# Lecture notes: a nanobody against the toxin VapC1

The target is ribonuclease VapC1 from Mycobacterium tuberculosis, the toxin of a toxin-antitoxin pair; the chain shown may be one domain of it. The binder is a nanobody, a single antibody domain that makes contact mainly through three loops, CDR1 to CDR3. Both are numbered sequentially along the chains shown.

Target sequence: MDECVVDAAAVVDALAGKGASAIVLRGLLKESISNAPHLLDAEVGHALRRAVLSDEISEEQARAALDALPYLIDNRYPHSPRLIEYTWQLRHNVTFYDALYVALATALDVPLLTGDSRLAAAPGLPCEIKLVR

Starting binder: QVQLVESGGGLVQAGASLRLSCAASGSLDSDDIFSYGWYRQAPGKQRELVAAIFARSGFKNYADSVKGRFTISRDRAKNMVYLQMNSLKPEDTAVYYCNFEYWGESNAYDSWGQGTQVTVSS

Backbone model:
Amino acid sequence: MDECVVDAAAVVDALAGKGASAIVLRGLLKESISNAPHLLDAEVGHALRRAVLSDEISEEQARAALDALPYLIDNRYPHSPRLIEYTWQLRHNVTFYDALYVALATALDVPLLTGDSRLAAAPGLPCEIKLVR
Amino acid sequence: QVQLVESGGGLVQAGASLRLSCAASGSLDSDDIFSYGWYRQAPGKQRELVAAIFARSGFKNYADSVKGRFTISRDRAKNMVYLQMNSLKPEDTAVYYCNFEYWGESNAYDSWGQGTQVTVSS
């Protein structure tokens, strides 16, 4: 896998996770060109906040993850009218947030890297899914 | 600087076909284009997306109102984008515009043409 779109759950796992999936994800992201919509940064920040408030990670760990995030993801994409239009057309298959990652992966002709088995099992998605758990 | 010029519009009867063309002039690096699109605007209505093609994948997306009747295509060698419009209806009457979206790099461009009138009489 030379290039991918990556979702927020996979990025949080890569930045702050402690299991085998985190090690695999860090390796994959290091060896590939990673792409994401700008939404990614807000979703990662939200997930890190939840993890701190539930004592899953320390405030120091969350800060370190936020500091690393700009360097982990190679390219970010605006939510352009045509991308949003296609995202909207996927609303019956997946949530709008997930559809944005799917639409971008389809537009770039690359797989979507995710840790979400529900997303990977969703029928009728127009892009290839690479599940890491 | 890139300028877009639409052509191929006209007055036709319902059921007819037209092929719209969009020519890019000036210095254009096709690697900077994210997507090509056709929009239309009828009098008193908002501009709406008709068809798009994502440059890298070739993936095509259509408005529901035109699926099965319209086809977007491109000729990379000629820097041309086309809209084949079959089974035209009076509801397709509008000014049609092409548009290129650029981004993902240091420069994002949003280029529009002047438009071409399509009129479909019953």

The site is mixed. Target helices supply R82, L83, E85, Y86 and Q89, and also L104, T106, A107 and L108. Strands add E3, R76 and Y77, and loops add P78, S80 and D109. A binder therefore meets greasy patches, aromatic rings and charges of both signs. The structures and binding effects below are plausible, but they are computed, not measured. Each mutant was built on the reference, meaning the best design so far.

1. The first mutant carried S57A in CDR2. In the reference, the S57 side chain hydrogen-bonded to the backbone of the target's T106 and A107, and the residue lay against D109. Scoring of S57A against the target placed it far below the reference, which was kept. A57 still touched A107, but the hydrogen bonds were gone. Alanine has no polar group to replace them, which probably explains much of the predicted loss.

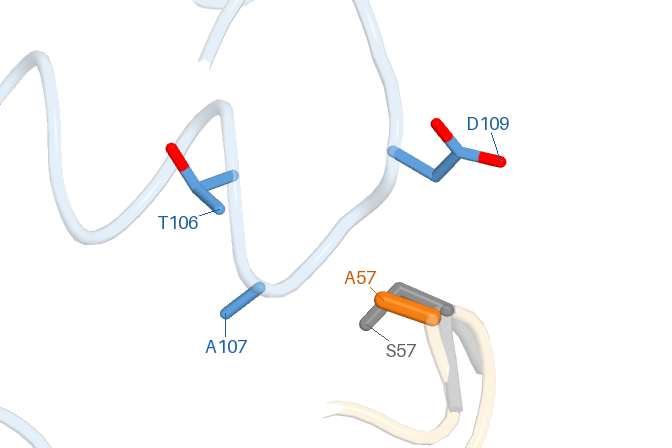
Close-up of S57A: old side chain gray, new one orange, target residues T106, A107 and D109 blue. Only one of the repeated predictions is pictured each time, with dashes for its possible hydrogen bonds; the discussion ignores those that don't recur across predictions.

2. Next came a CDR2 pair, F59E/N61S. F59 had packed against the target's Y86 and T106, and N61 against Y86. After F59E/N61S, the binder was predicted to bind much more loosely, so the reference stood. E59 hydrogen-bonded to Y86 and still touched T106, while S61 kept its contact with Y86. Placing a charge where a greasy ring had packed may have been costly, but the two replacements were not separated.

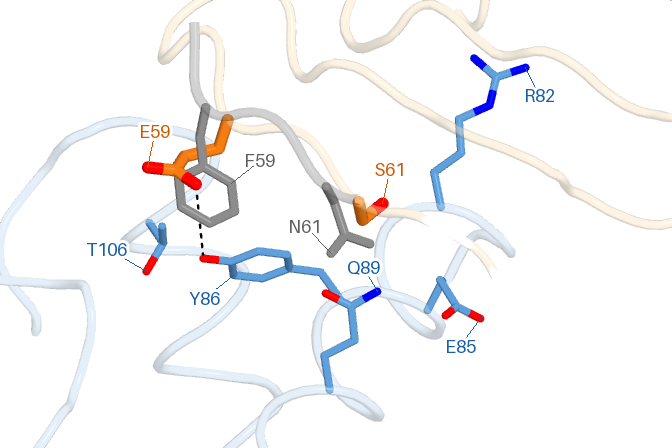
Close-up of F59E/N61S with target residues R82, E85, Y86, Q89 and T106.

3. This mutant joined F34W in CDR1 to R56P in CDR2. F34 had packed on the target's L104 and A107. R56 had formed a salt bridge with E3, hydrogen-bonded through its side chain to the backbone of L108, and packed on L108. The binder with F34W/R56P was modelled as a comparable hit to the reference, which did not change. W34 reached Y77, L104, A107 and L108 and hydrogen-bonded to S80; P56 kept only the packing on L108. The larger aromatic contact may have offset the lost salt bridge.

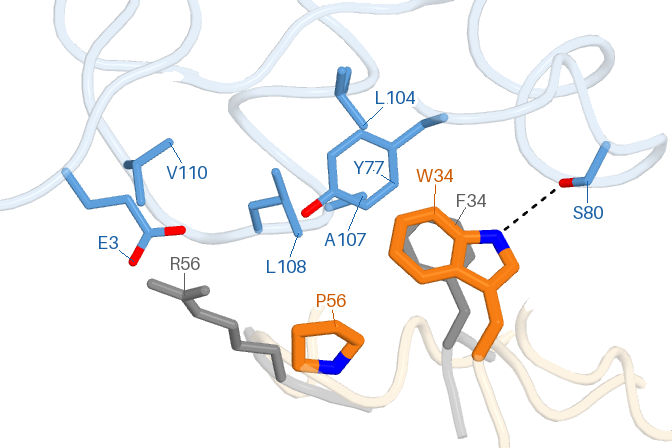
Close-up of F34W/R56P with target residues E3, Y77, S80, L104, A107, L108 and V110.

4. F54Q replaced a CDR2 phenylalanine that had packed on the target's R82 and A107. Assuming the binder acquired F54Q, the complex was predicted to be much less stable, and the reference carried on. The model gave no trustworthy placement for Q54, so its contacts cannot be read. A polar side chain is a poor substitute for a greasy ring, which is the likely reason.

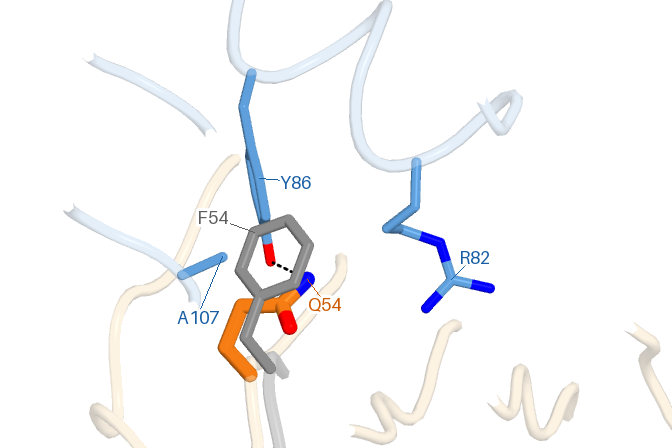
Close-up of F54Q with target residues R82, Y86 and A107.

5. N99K changed a CDR3 residue that had hydrogen-bonded to the target's R82 through both its backbone and its side chain. Scoring of N99K against the target placed it far below the reference, so it was not carried forward. The position of K99 was too uncertain to interpret. Lysine and R82 are both positively charged, and repulsion between them is a reasonable inference.

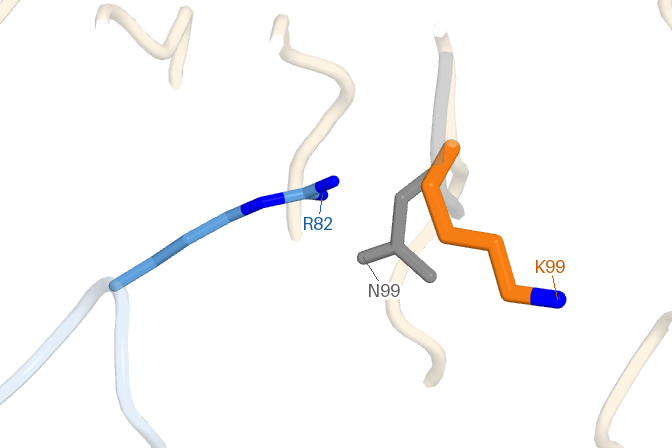
Close-up of N99K with target residue R82.

6. F34Y/S57N returned to two positions already met. F34 had packed on the target's L104 and A107; S57 had hydrogen-bonded to the backbone of T106 and A107 and rested on D109. After F34Y/S57N, the binder was expected to bind much more loosely, and the reference was retained. Neither new residue was placed reliably. The result cannot be assigned to one replacement, though S57 had already proved sensitive in the model.

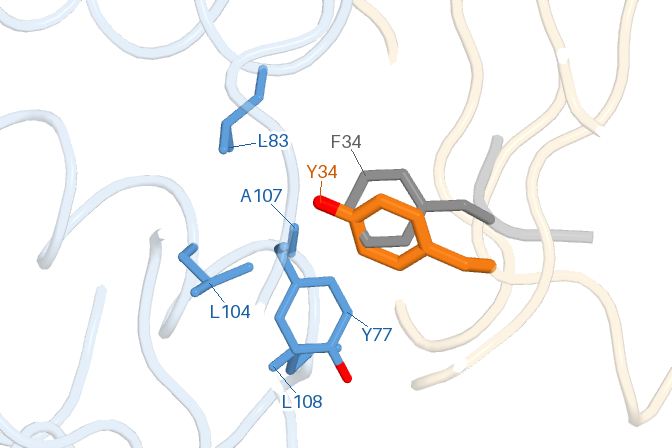
Close-up of F34Y with target residues Y77, L83, L104, A107 and L108.

7. F34G/F59V trimmed two phenylalanines, one in CDR1 that had packed on the target's L104 and A107, and one in CDR2 that had packed on Y86 and T106. The binder with F34G/F59V was predicted to be a stronger hit than the reference, and it became the new reference. G34 made no lasting contact, while V59 still packed on Y86 and T106. Elsewhere, the backbone of Y36 gained a hydrogen bond to R82, and W103 gained one to S80. These new contacts may have repaid the lost ring, but the pair was never split.

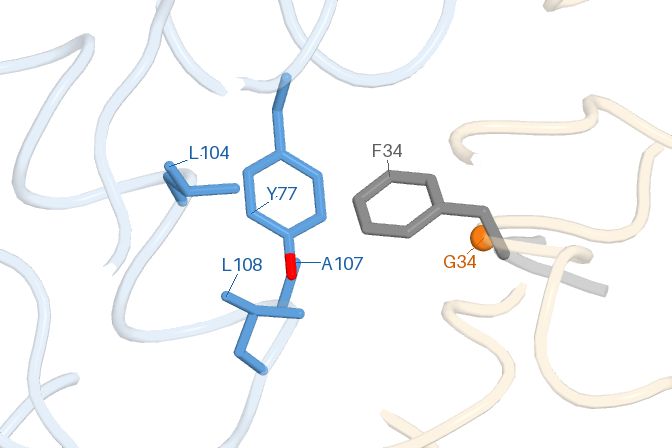
Close-up of F34G with target residues Y77, L104, A107 and L108.

8. W103N removed a CDR3 tryptophan that, in the new reference, packed on the target's Y77, P78, S80, L83 and A107 and hydrogen-bonded to S80. Assuming the binder acquired W103N, the complex was predicted to be much less stable, and the reference remained in place. N103 only grazed Y77 and L108, and S35 and Y39 no longer packed on R82. The small polar side chain probably could not fill the space of the broad aromatic one.

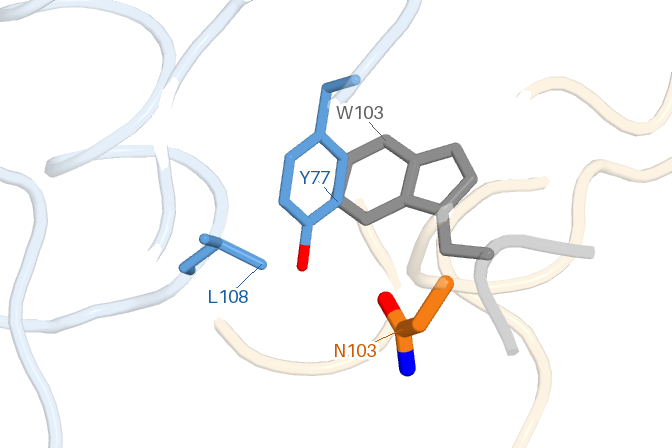
Close-up of W103N, the old binder laid onto the new pose, with target residues Y77 and L108.

9. N107G altered a CDR3 residue that had made no steady contact with the target. Scoring of N107G against the target placed it above the reference, and the mutant took over that role. G107 brushed P78, while Y39 lost its packing on R82. These changes do not account for the predicted gain. A smaller residue may suit the loop, but that is only a guess.

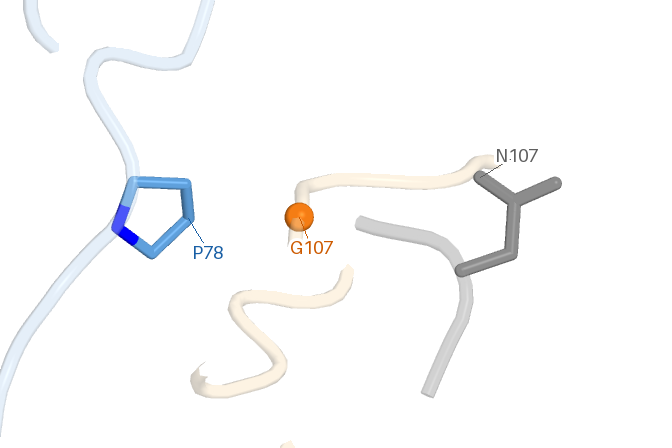
Close-up of N107G, the old binder laid onto the new pose, with target residue P78.

10. G104L put a larger greasy side chain beside W103 in CDR3, where G104 had lightly touched the target's P78. After G104L, the binder was predicted to bind tighter, and this mutant became the reference. L104 touched P78 no more firmly than glycine had, and the salt bridge between the binder's E101 and the target's R82 disappeared. The contacts leave the improvement unexplained.

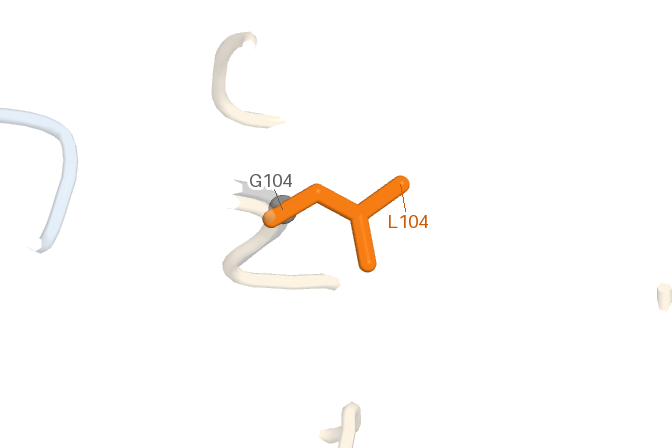
Close-up of G104L; no target residue is close enough to be drawn.

11. G107F placed a bulky ring where G107 had just met the target's P78. The binder with G107F was modelled as a far weaker hit than the reference, so G107 stayed. F107 made the same faint contact with P78. Nearby, S57 lost its backbone-to-backbone hydrogen bond with A107, and W103 lost its packing on P78. The bulk of the ring may have disturbed these neighbours.

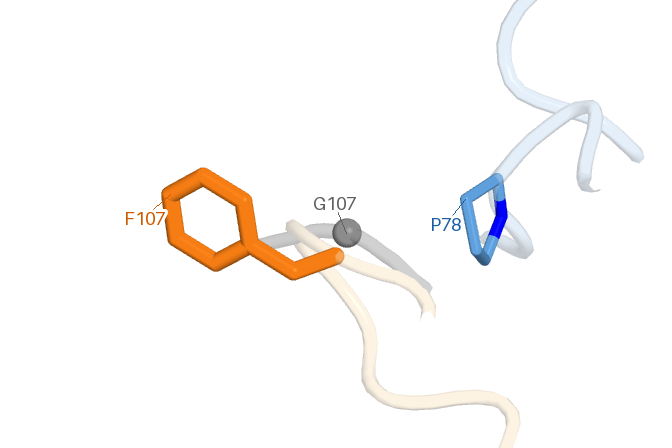
Close-up of G107F with target residue P78.

12. F54I tested another greasy side chain at F54, which in the current reference packed on the target's Y86 and A107. Assuming the binder acquired F54I, the complex was predicted to be much less stable, and the reference was unchanged. I54 had no dependable placement. Isoleucine is greasy but not aromatic, so the ring itself may matter here.

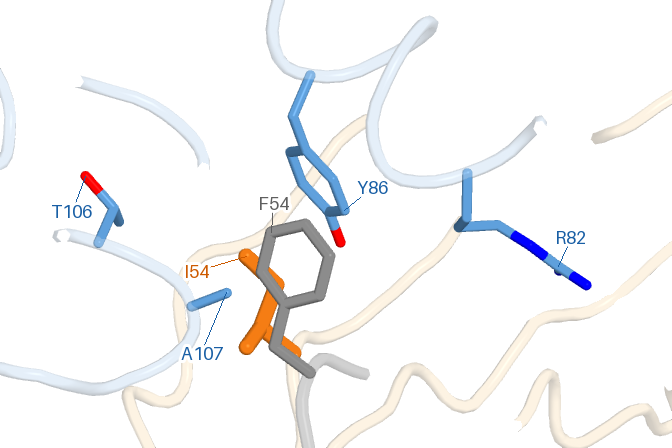
Close-up of F54I with target residues R82, Y86, T106 and A107.

13. G107N restored the asparagine of the starting binder, now beside L104. G107 had made only slight contact with the target's P78. Scoring of G107N against the target placed it far below the reference, which kept its glycine. N107 made no steady contact. E101 regained its salt bridge with R82, but E105 lost its backbone hydrogen bond to H38 and its packing on R76. As with F107, a larger side chain coincided with lost contacts nearby.

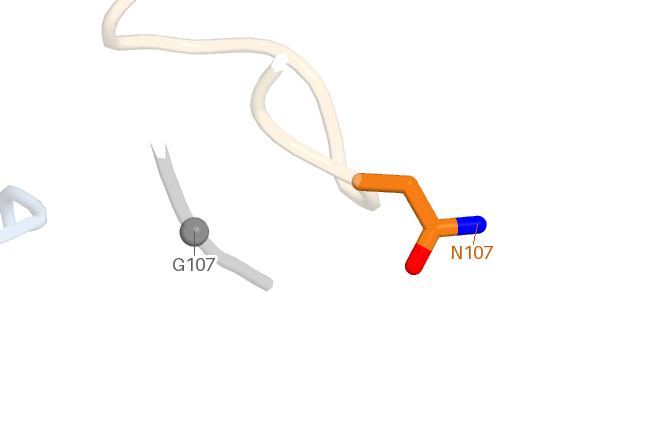
Close-up of G107N, the old binder laid onto the new pose; no target residue is close enough to be drawn.

14. E101I replaced a CDR3 glutamate that had hydrogen-bonded to the target's S80 and packed on S80 and R82. After E101I, the binder was predicted to bind much more loosely, and the reference held. I101 could not be placed with confidence. Isoleucine can neither hydrogen-bond to S80 through its side chain nor offer a negative charge to R82, which probably explains the drop.

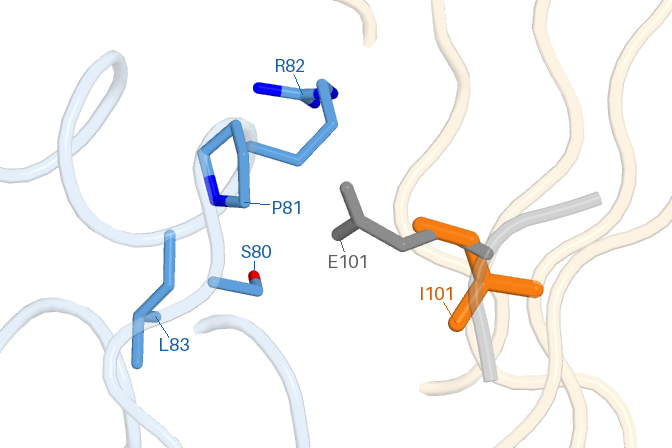
Close-up of E101I, the variant laid onto the earlier design's pose, with target residues S80, P81, R82 and L83.

15. A108H enlarged a CDR3 alanine that had packed on the target's P78 and S80. The binder with A108H was predicted to be a comparable hit to the reference, and A108 was kept. H108 packed on S80 and P81, so one proline contact was exchanged for another, which fits the small effect.

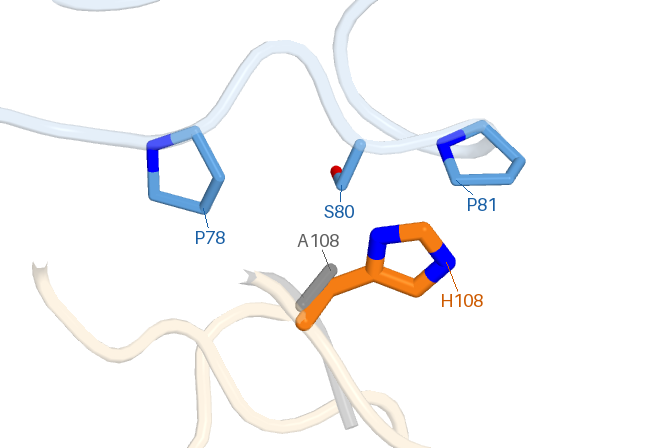
Close-up of A108H with target residues P78, S80 and P81.

16. D31S/S35D changed two CDR1 residues. D31 had no steady contact with the target, while S35 hydrogen-bonded to R82 and packed on it. Assuming the binder acquired D31S/S35D, the complex was predicted to be much less stable, and the reference was not replaced. Neither new residue had a reliable position. An acid near R82 might have looked attractive, so the contacts do not explain this result, nor which replacement caused it.

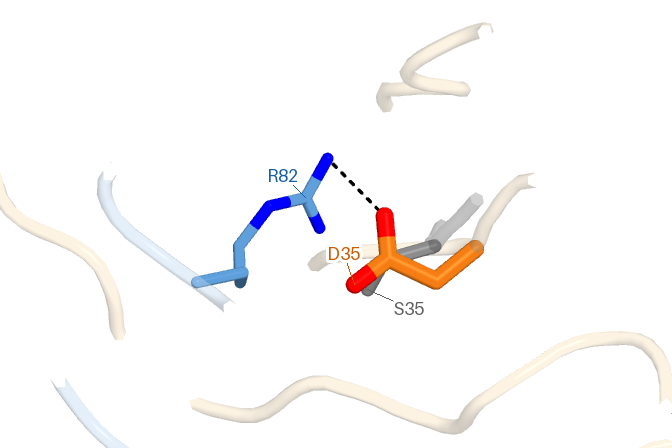
Close-up of S35D with target residue R82.

17. S57D tested an acid at S57, whose side chain hydrogen-bonded to the backbone of the target's T106, while its backbone paired with that of A107; it also packed on A107 and D109. Scoring of S57D against the target placed it far below the reference, so S57 was retained. D57 was not placed confidently. Its negative charge would sit near that of D109, and repulsion is the likely problem.

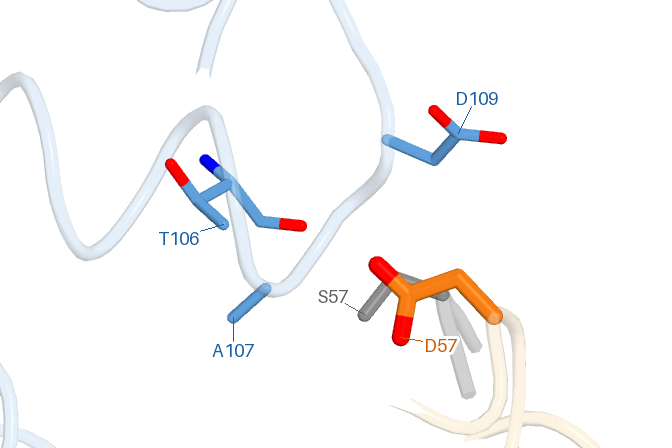
Close-up of S57D, the variant laid onto the earlier design's pose, with target residues T106, A107 and D109.

18. S30D added a charge in CDR1 at a residue without steady target contact. After S30D, the binder was predicted to bind as before, and the reference kept S30. D30 also made no steady contact, consistent with a position outside the interface.

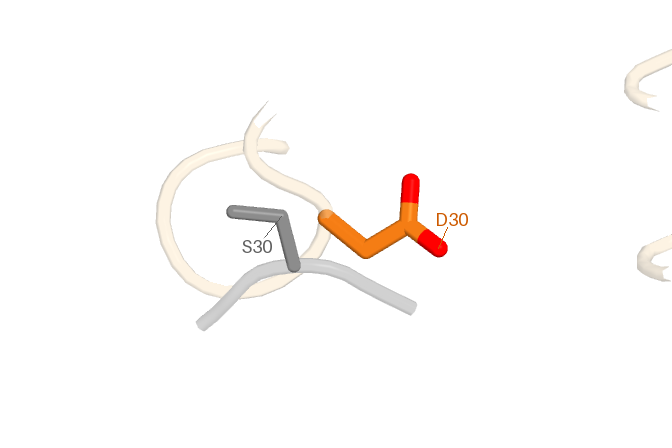
Close-up of S30D; no target residue is close enough to be drawn.

The best design overall was therefore the mutant from paragraph 10, which carries F34G, F59V, N107G and G104L and is predicted to be far better than the starting binder.

Final binder: QVQLVESGGGLVQAGASLRLSCAASGSLDSDDIGSYGWYRQAPGKQRELVAAIFARSGVKNYADSVKGRFTISRDRAKNMVYLQMNSLKPEDTAVYYCNFEYWLESGAYDSWGQGTQVTVSS

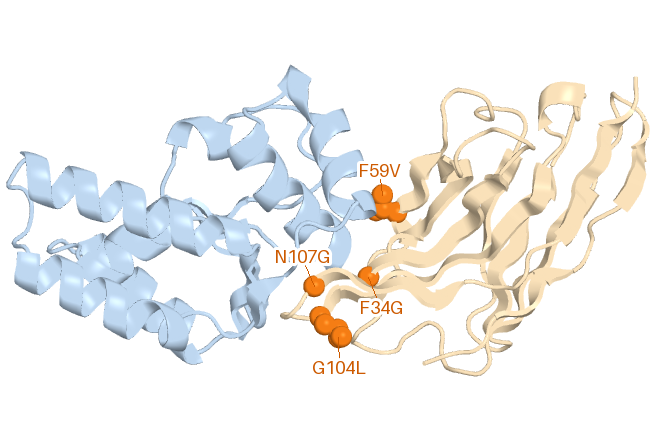
The whole final complex, target pale blue and binder pale orange, with side chains that differ from the start as orange spheres.

What does this target want from a binder? The predictions favor an aromatic anchor at each end of the site: F54 against Y86 and A107, and W103 across Y77, P78, S80, L83 and A107. Neither glutamine nor isoleucine replaced F54, and asparagine did not replace W103. Between them, position 57 calls for a small polar side chain. Serine suits it, whereas alanine lacks the hydrogen bonds and aspartate brings a charge close to D109.

Around R82, the predictions favor keeping E101, avoiding a positive charge at N99, and leaving S35 alone, although S35D was tested only alongside D31S. At position 59, valine is enough to pack on Y86 and T106, and a charge there is doubtful. Position 34 tolerated glycine, so a large ring is not essential, though every replacement there came with another. R56 bridges to E3, but its loss alongside F34W left the prediction level, so its own value is unsettled.

In CDR3, glycine at 107 was favored over both asparagine and phenylalanine, and leucine at 104 over glycine, for reasons the contacts do not show. Positions 30 and 108 appear to be freer.